The target is S-adenosylmethionine tRNA ribosyltransferase from Alphaproteobacteria.

Target sequence: MNERETDLEAAMLRLAAERGAGKTICPSEAARAVGGDHPDGWGPLMQPARRIAVRLMKEGRLVITRKGRPVDPDDFRGVYRLSLPGAPE

Starting minibinder sequence: SELRREIDSLEDMMDVVMRRLDYVYEHGDGEERTAWLQILSRLFDAHNARIDELEDAEAAERAAAQ

Predicted structure:
Amino acid sequence: MNERETDLEAAMLRLAAERGAGKTICPSEAARAVGGDHPDGWGPLMQPARRIAVRLMKEGRLVITRKGRPVDPDDFRGVYRLSLPGAPE
Amino acid sequence: SELRREIDSLEDMMDVVMRRLDYVYEHGDGEERTAWLQILSRLFDAHNARIDELEDAEAAERAAAQ
């Protein structure tokens, strides 16, 4: 994993935590934080962000949602959001 | 509600644009890819604002009910 992907992972976790429990972020927010606001900067980071999000969800560190519901991290398509996992009860 | 309908419409448009980007990515045309990413960027901004608005409103209602 290169330095940009390490920064991307850190941004995803930081932004989700800053947004707060019960709320979500768009993965493009993390991509822009690392690659800048220009599409040529953040656009290439979207595929790595998806791969990182899948890994983090499998590790229990983030949740990927579509339409408010957790996805199957091995089988989802389209727009998604990221949130912190809920606290165990 | 009007906000939920806007979110649904935005998500439908974003899914279409993302499918187009998959196609354009296969062909390797960098200028077309950048143009579609600019469209997607605007959709991300609008969608994010609407989701944030919905989530913040729901949080405020929960706090007021306590």
């Amino acid at each position: 994993m290169n330095e940009r992907e390490t920064d991307l992972e850190a941004a995803m976790l930081r932004l989700a935590a800053e947004r707060g429990a019960g709320k979500t972020i768009c993965p493009s927010e993390a991509a822009r934080a690392v690659g800048g606001d220009h599409p040529d900067g953040w656009g290439p980071l979207m595929q790595p962000a998806r791969r990182i999000a899948v890994r983090l969800m499998k590790e229990g560190r983030l949740v990927i949602t579509r339409k408010g519901r957790p996805v199957d991290p091995d089988d989802f398509r389209g727009v998604y959001r990221l949130s912190l996992p809920g606290a165990p009860e | 509600s009007e906000l939920r309908r806007e979110i649904d419409s935005l998500e439908d448009m974003m899914d279409v644009v993302m499918r187009r980007l998959d196609y354009v990515y296969e062909h390797g045309d960098g200028e077309e890819r950048t143009a579609w990413l600019q469209i997607l960027s605007r959709l991300f901004d609008a969608h994010n604002a609407r989701i944030d608005e919905l989530e913040d409103a729901e949080a405020a209602e929960r706090a007021a009910a306590q």

All structures and binding outcomes here are computed rather than measured, so experiments could disagree.

## Variant 1

With E11P, T34R, L37A and D56N, the binder is predicted to underperform the starting design, which remains our baseline. On helix 1, P11 gives up the salt bridge to target K67, and proline probably strains the helix. On helix 2, N56 keeps just a hydrogen bond to target K23, where aspartate paired with R19 and K23. New salt bridges, including binder R34 to target D40, apparently fail to compensate.

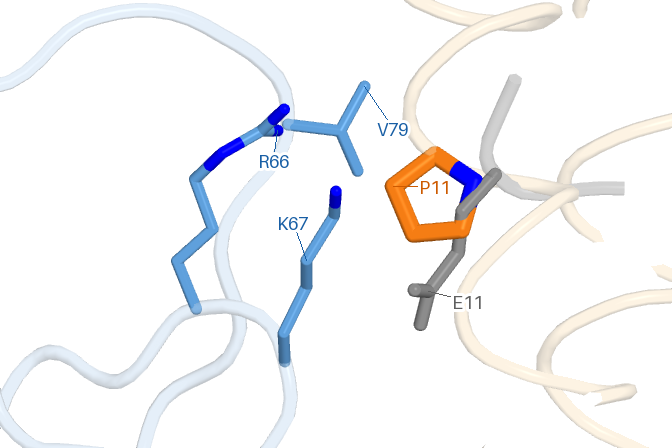
E11P beside target R66, K67 and V79, with the old side chain gray, the new one orange and target residues blue. Here and below, any dashes link polar atoms that lie close in one sampled model; the text goes by what most predictions agree on, which may be fewer bonds.

## Variant 2

With T34E and D52K in place, predicted binding is about the same, and neither swap is kept. Binder K52 trades salt bridges with target R19 and R81 for one with E29, so this mixed patch seems to accept either charge. Binder E34 replaces a hydrogen bond to target D40 with a close approach of like charges.

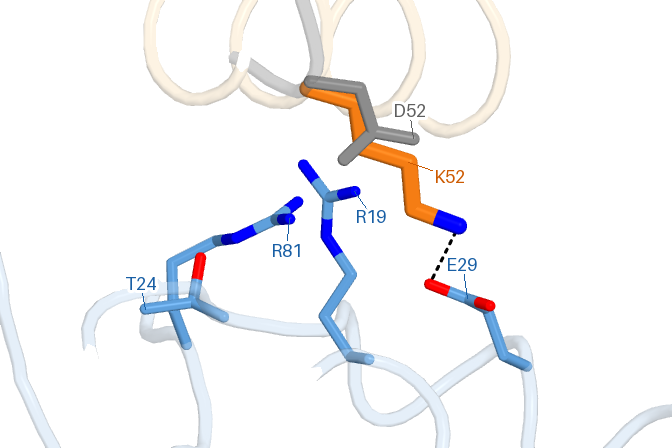
D52K among target R19, T24, E29 and R81.

## Variant 3

The F44K, I51L variant shows poorer predicted binding. The binder's F44 ring lies against target C26, S28, W42 and M46, whereas lysine reaches only S28. Since binder L51 still rests on target R81, I suspect the lost hydrophobic packing at 44.

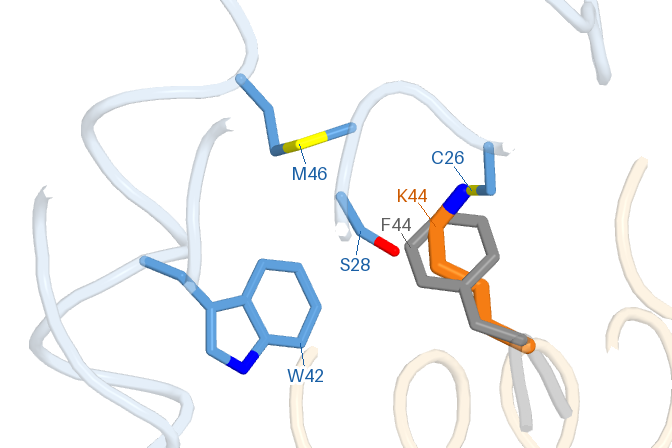
F44K against target C26, S28, W42 and M46.

## Variant 4

Given S41R, D45E, D52Q and E55P, the binder is predicted to fall short of the baseline. Its R41 finds the backbone of target D37, but positions 45, 52 and 55 lose their salt bridges to the target's arginines. Neighboring binder D56 lets go too, perhaps because proline distorts this stretch of helix 2.

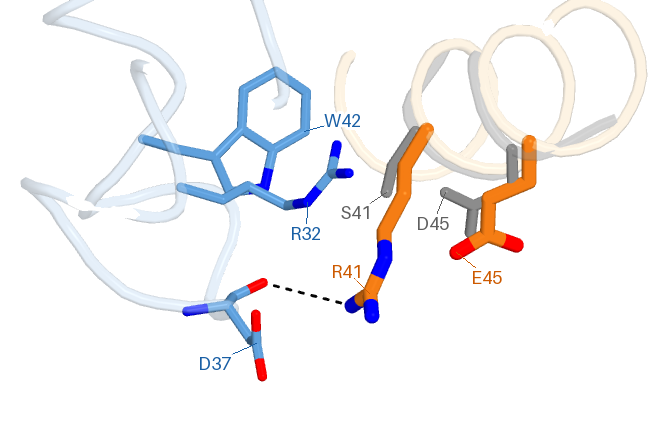
S41R and D45E near target R32, D37 and W42.

## Variant 5

Once D15R, L37I, D56A and A59V are in place, the binder is expected to bind less well. Its D15 paired with target R66 and hydrogen-bonded to the V79 backbone; arginine loses both and brings like charges together. Binder A56 also forfeits its salt bridges. Binder I37 shifts from target G43 to P39 and binder V59 meets target G22, seemingly small returns.

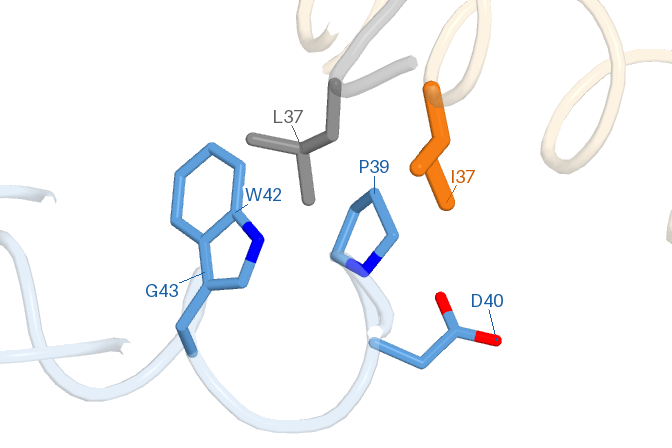
L37I beside target P39, D40, W42 and G43.

## Variant 6

The Q38N, E55A, D56L, A59Q variant shows weaker modelled binding. The binder's E55 and D56 formed a polar network with target R19, K23 and T24, which alanine and leucine cannot sustain. That probably matters more than binder N38 loosening its contact with target P39.

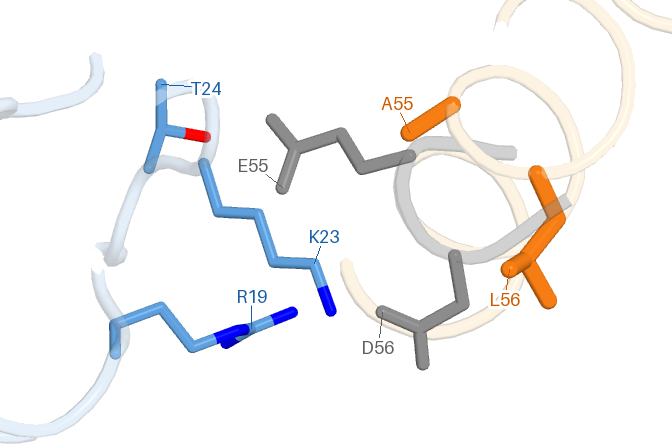
E55A and D56L facing target R19, K23 and T24.

## Variant 7

With L37Q and E55R, the binder is predicted to underperform the baseline by a wide margin. It cannot be placed reliably on the target, so there are no new contacts to read. Repulsion between binder R55 and target R19 and K23 is a reasonable guess.

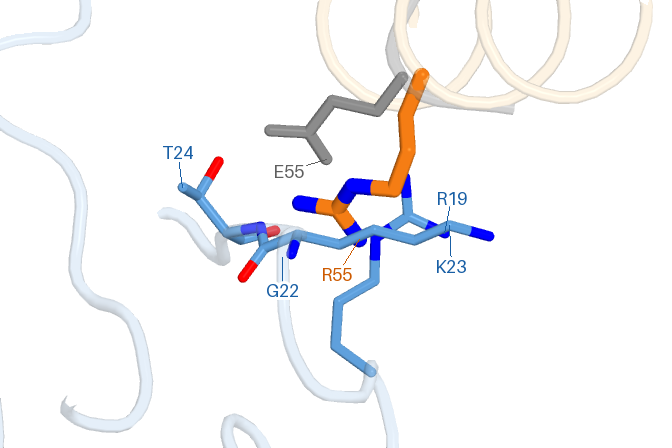
E55R laid onto the earlier design's pose, near target R19, G22, K23 and T24.

## Variant 8

With R4Q, Y25W, D45Q and D52K in place, the binder is expected to bind better, and all four swaps enter the baseline. Its W25 reaches target P44, where tyrosine had no lasting contact. Binder Q45 leans on target R32 without the old salt bridge, binder K52 pairs with target E29, and position 4 stays free. The larger ring at 25 is a plausible cause, though nothing isolates it.

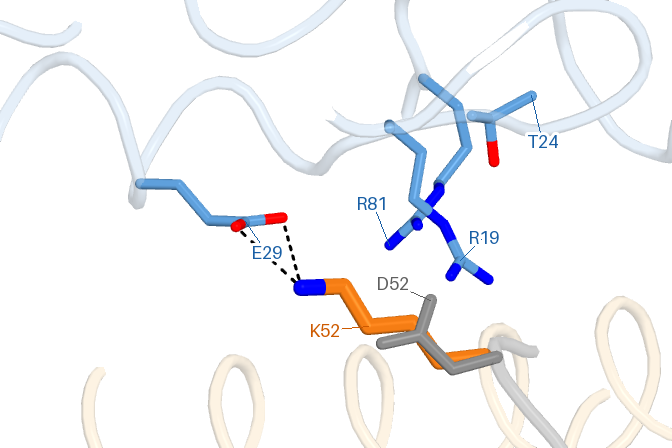
D52K with target R19, T24, E29 and R81.

## Variant 9

The D8T, D22F, Q38M, E55W variant shows essentially unchanged predicted binding and is not kept. Binder W55 loses glutamate's salt bridge and hydrogen bonds but still lies across target R19, K23 and T24. That packing, with binder M38 settling on target P39, may offset the loss. Positions 8 and 22 make little or no contact.

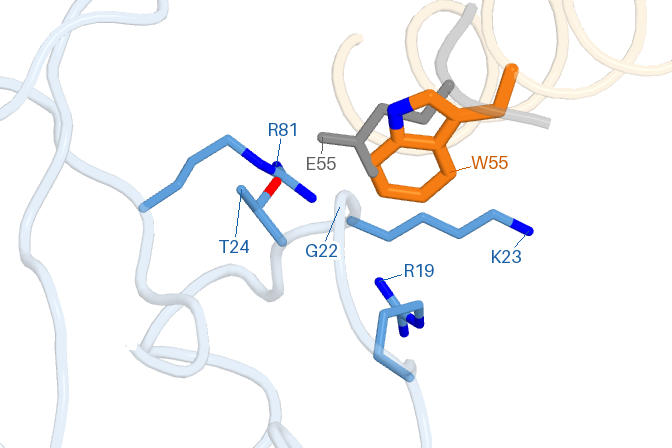
E55W against target R19, G22, K23, T24 and R81.

## Variant 10

Carrying N48Q and K52Y, the binder is predicted to trail the baseline. Its N48 hydrogen-bonded to target E29 and R81, while the longer glutamine merely rests against E29. Binder Y52 replaces the salt bridge to target E29 with a hydrogen bond, so both swaps seem to loosen the same polar cluster.

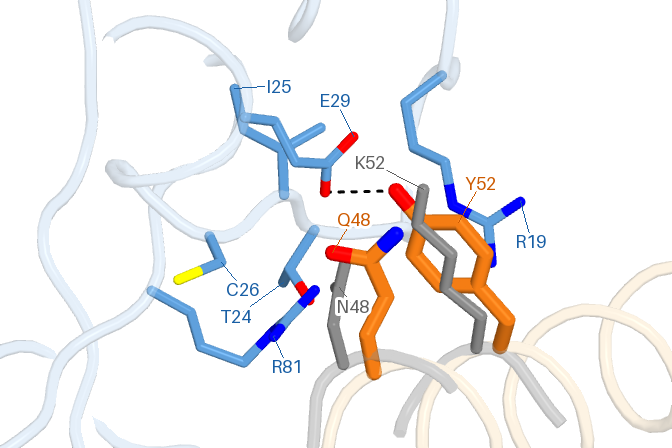
K52Y and N48Q around target R19, C26, E29 and R81.

## Variant 11

With E11Y and H47F in place, the binder is expected to bind far better, and this becomes the baseline. Its E11 offered only a salt bridge to target K67. Tyrosine nestles among target R66, K67, V79 and R81 and hydrogen-bonds to the K67 backbone; the long stems of arginine and lysine make good surfaces for a ring. Binder Q4 and W25 also gain hydrogen bonds to the target backbone, at K67 and P39 respectively. Binder F47 has no persistent contact, so Y11 is the likelier contributor, although the swaps came together.

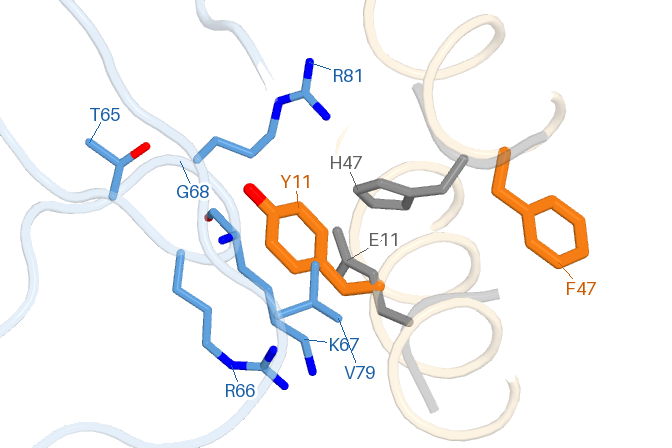
E11Y and H47F with target R66, K67, V79 and R81.

## Variant 12

The Y11E, L21F variant shows much poorer predicted binding. Binder E11 still touches target K67 and V79 but loses the ring's packing against R66 and R81. Binder F21 finds no stable partner, and nearby W25 comes away from target P39 and W42.

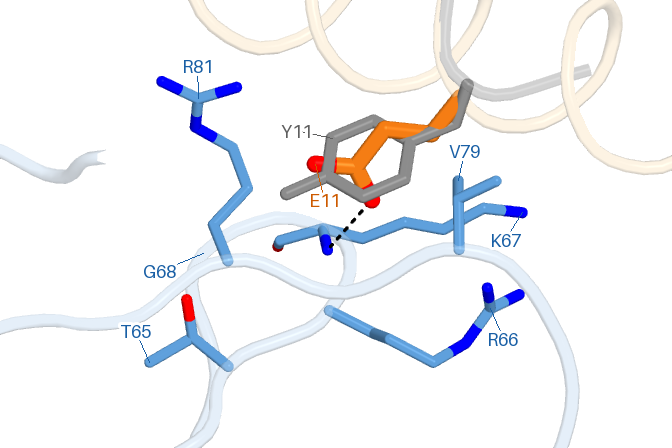
Y11E among target R66, K67, V79 and R81.

## Variant 13

With Y11E and A57L, the binder is predicted to fall far below the baseline. Position 57 is off the interface before and after, making this the cleanest look at the tyrosine. Binder E11 forms a salt bridge with target R66, yet charge pairing appears a poor substitute for the ring, even with F47 still in the binder.

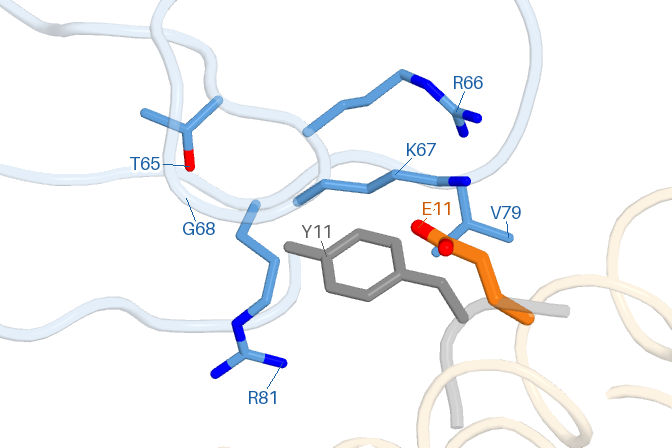
Y11E beside target T65 through G68, V79 and R81.

## Variant 14

Once Y11N, L21Y, F44I and Q45L are in place, binding is expected to be worse. Binder N11 only grazes target V79 and R81, and binder L45 cannot hydrogen-bond to target R32. Binder I44 moves onto target W42, while binder Y21 engages target P39 and W42, which may cushion the loss.

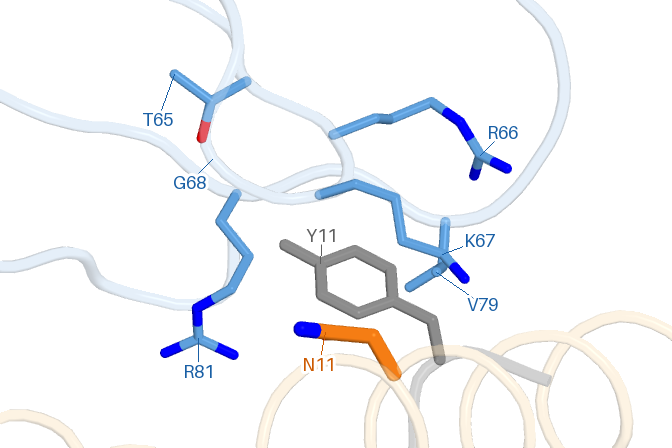
Y11N near target R66, K67, V79 and R81.

## Variant 15

The Y11E, Q45E variant shows far weaker computed binding. Both acids find partners, binder E11 with target R66 and K67, and binder E45 with target R32. But the ring is gone, along with the hydrogen bonds from binder Q4 and W25 to the target backbone, and the salt bridges apparently cannot cover that cost.

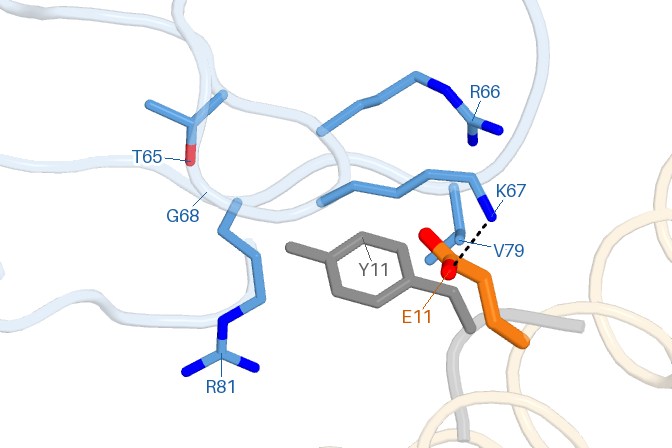
Y11E facing target R66, K67, V79 and R81.

## Variant 16

Given Y11E, D15T, Q45D and K52A, the binder is predicted to underperform the baseline badly, and its pose shifts. Besides losing the ring, it gives up position 15's hold on target R66 and V79 and position 52's salt bridge to target E29. Binder D45 pairs with target R32, but with so much moving, the blame cannot be divided.

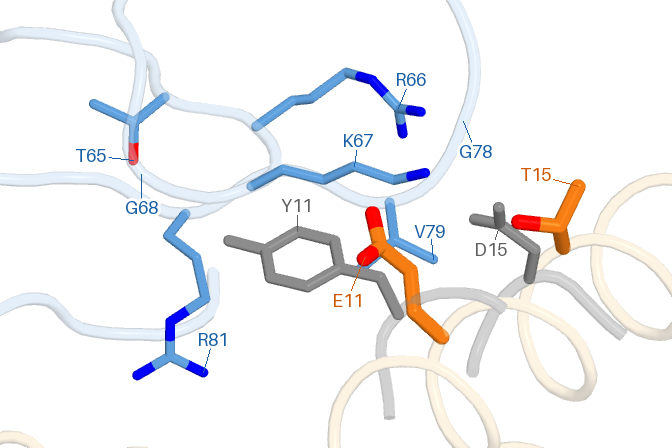
Y11E and D15T near target R66, K67, G78, V79 and R81.

## What the target wants

The best design is variant 11, which carries R4Q, E11Y, Y25W, D45Q, H47F and D52K and is predicted to bind far better than the start, with a confidently modelled interface.

Final sequence: SELQREIDSLYDMMDVVMRRLDYVWEHGDGEERTAWLQILSRLFQAFNARIKELEDAEAAERAAAQ

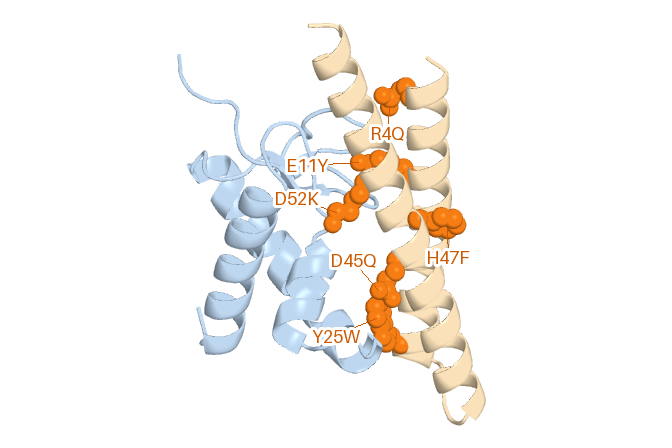
The final complex, with the target pale blue, the binder pale orange and side chains that differ from the start as orange spheres.

On helix 1, the predictions favor tyrosine at 11, set among target R66, K67, V79 and R81, even though this basic patch looks made for an acid. They also favor aspartate at 15 for target R66 and the V79 backbone and, less certainly, tryptophan at 25 against target P39 and W42.

On helix 2, they favor a large hydrophobe such as phenylalanine at 44, asparagine at 48 to bridge target E29 and R81, and acids at 55 and 56 facing target R19, K23 and T24. Position 52 seems to accept either charge, 45 can be glutamine, and 55 may tolerate tryptophan.

They disfavor an acid or small amide at 11, arginine at 15 or 55, lysine at 44, proline within the helices, and removing both acids at 55 and 56. Every variant combines swaps, so each of these preferences remains an inference.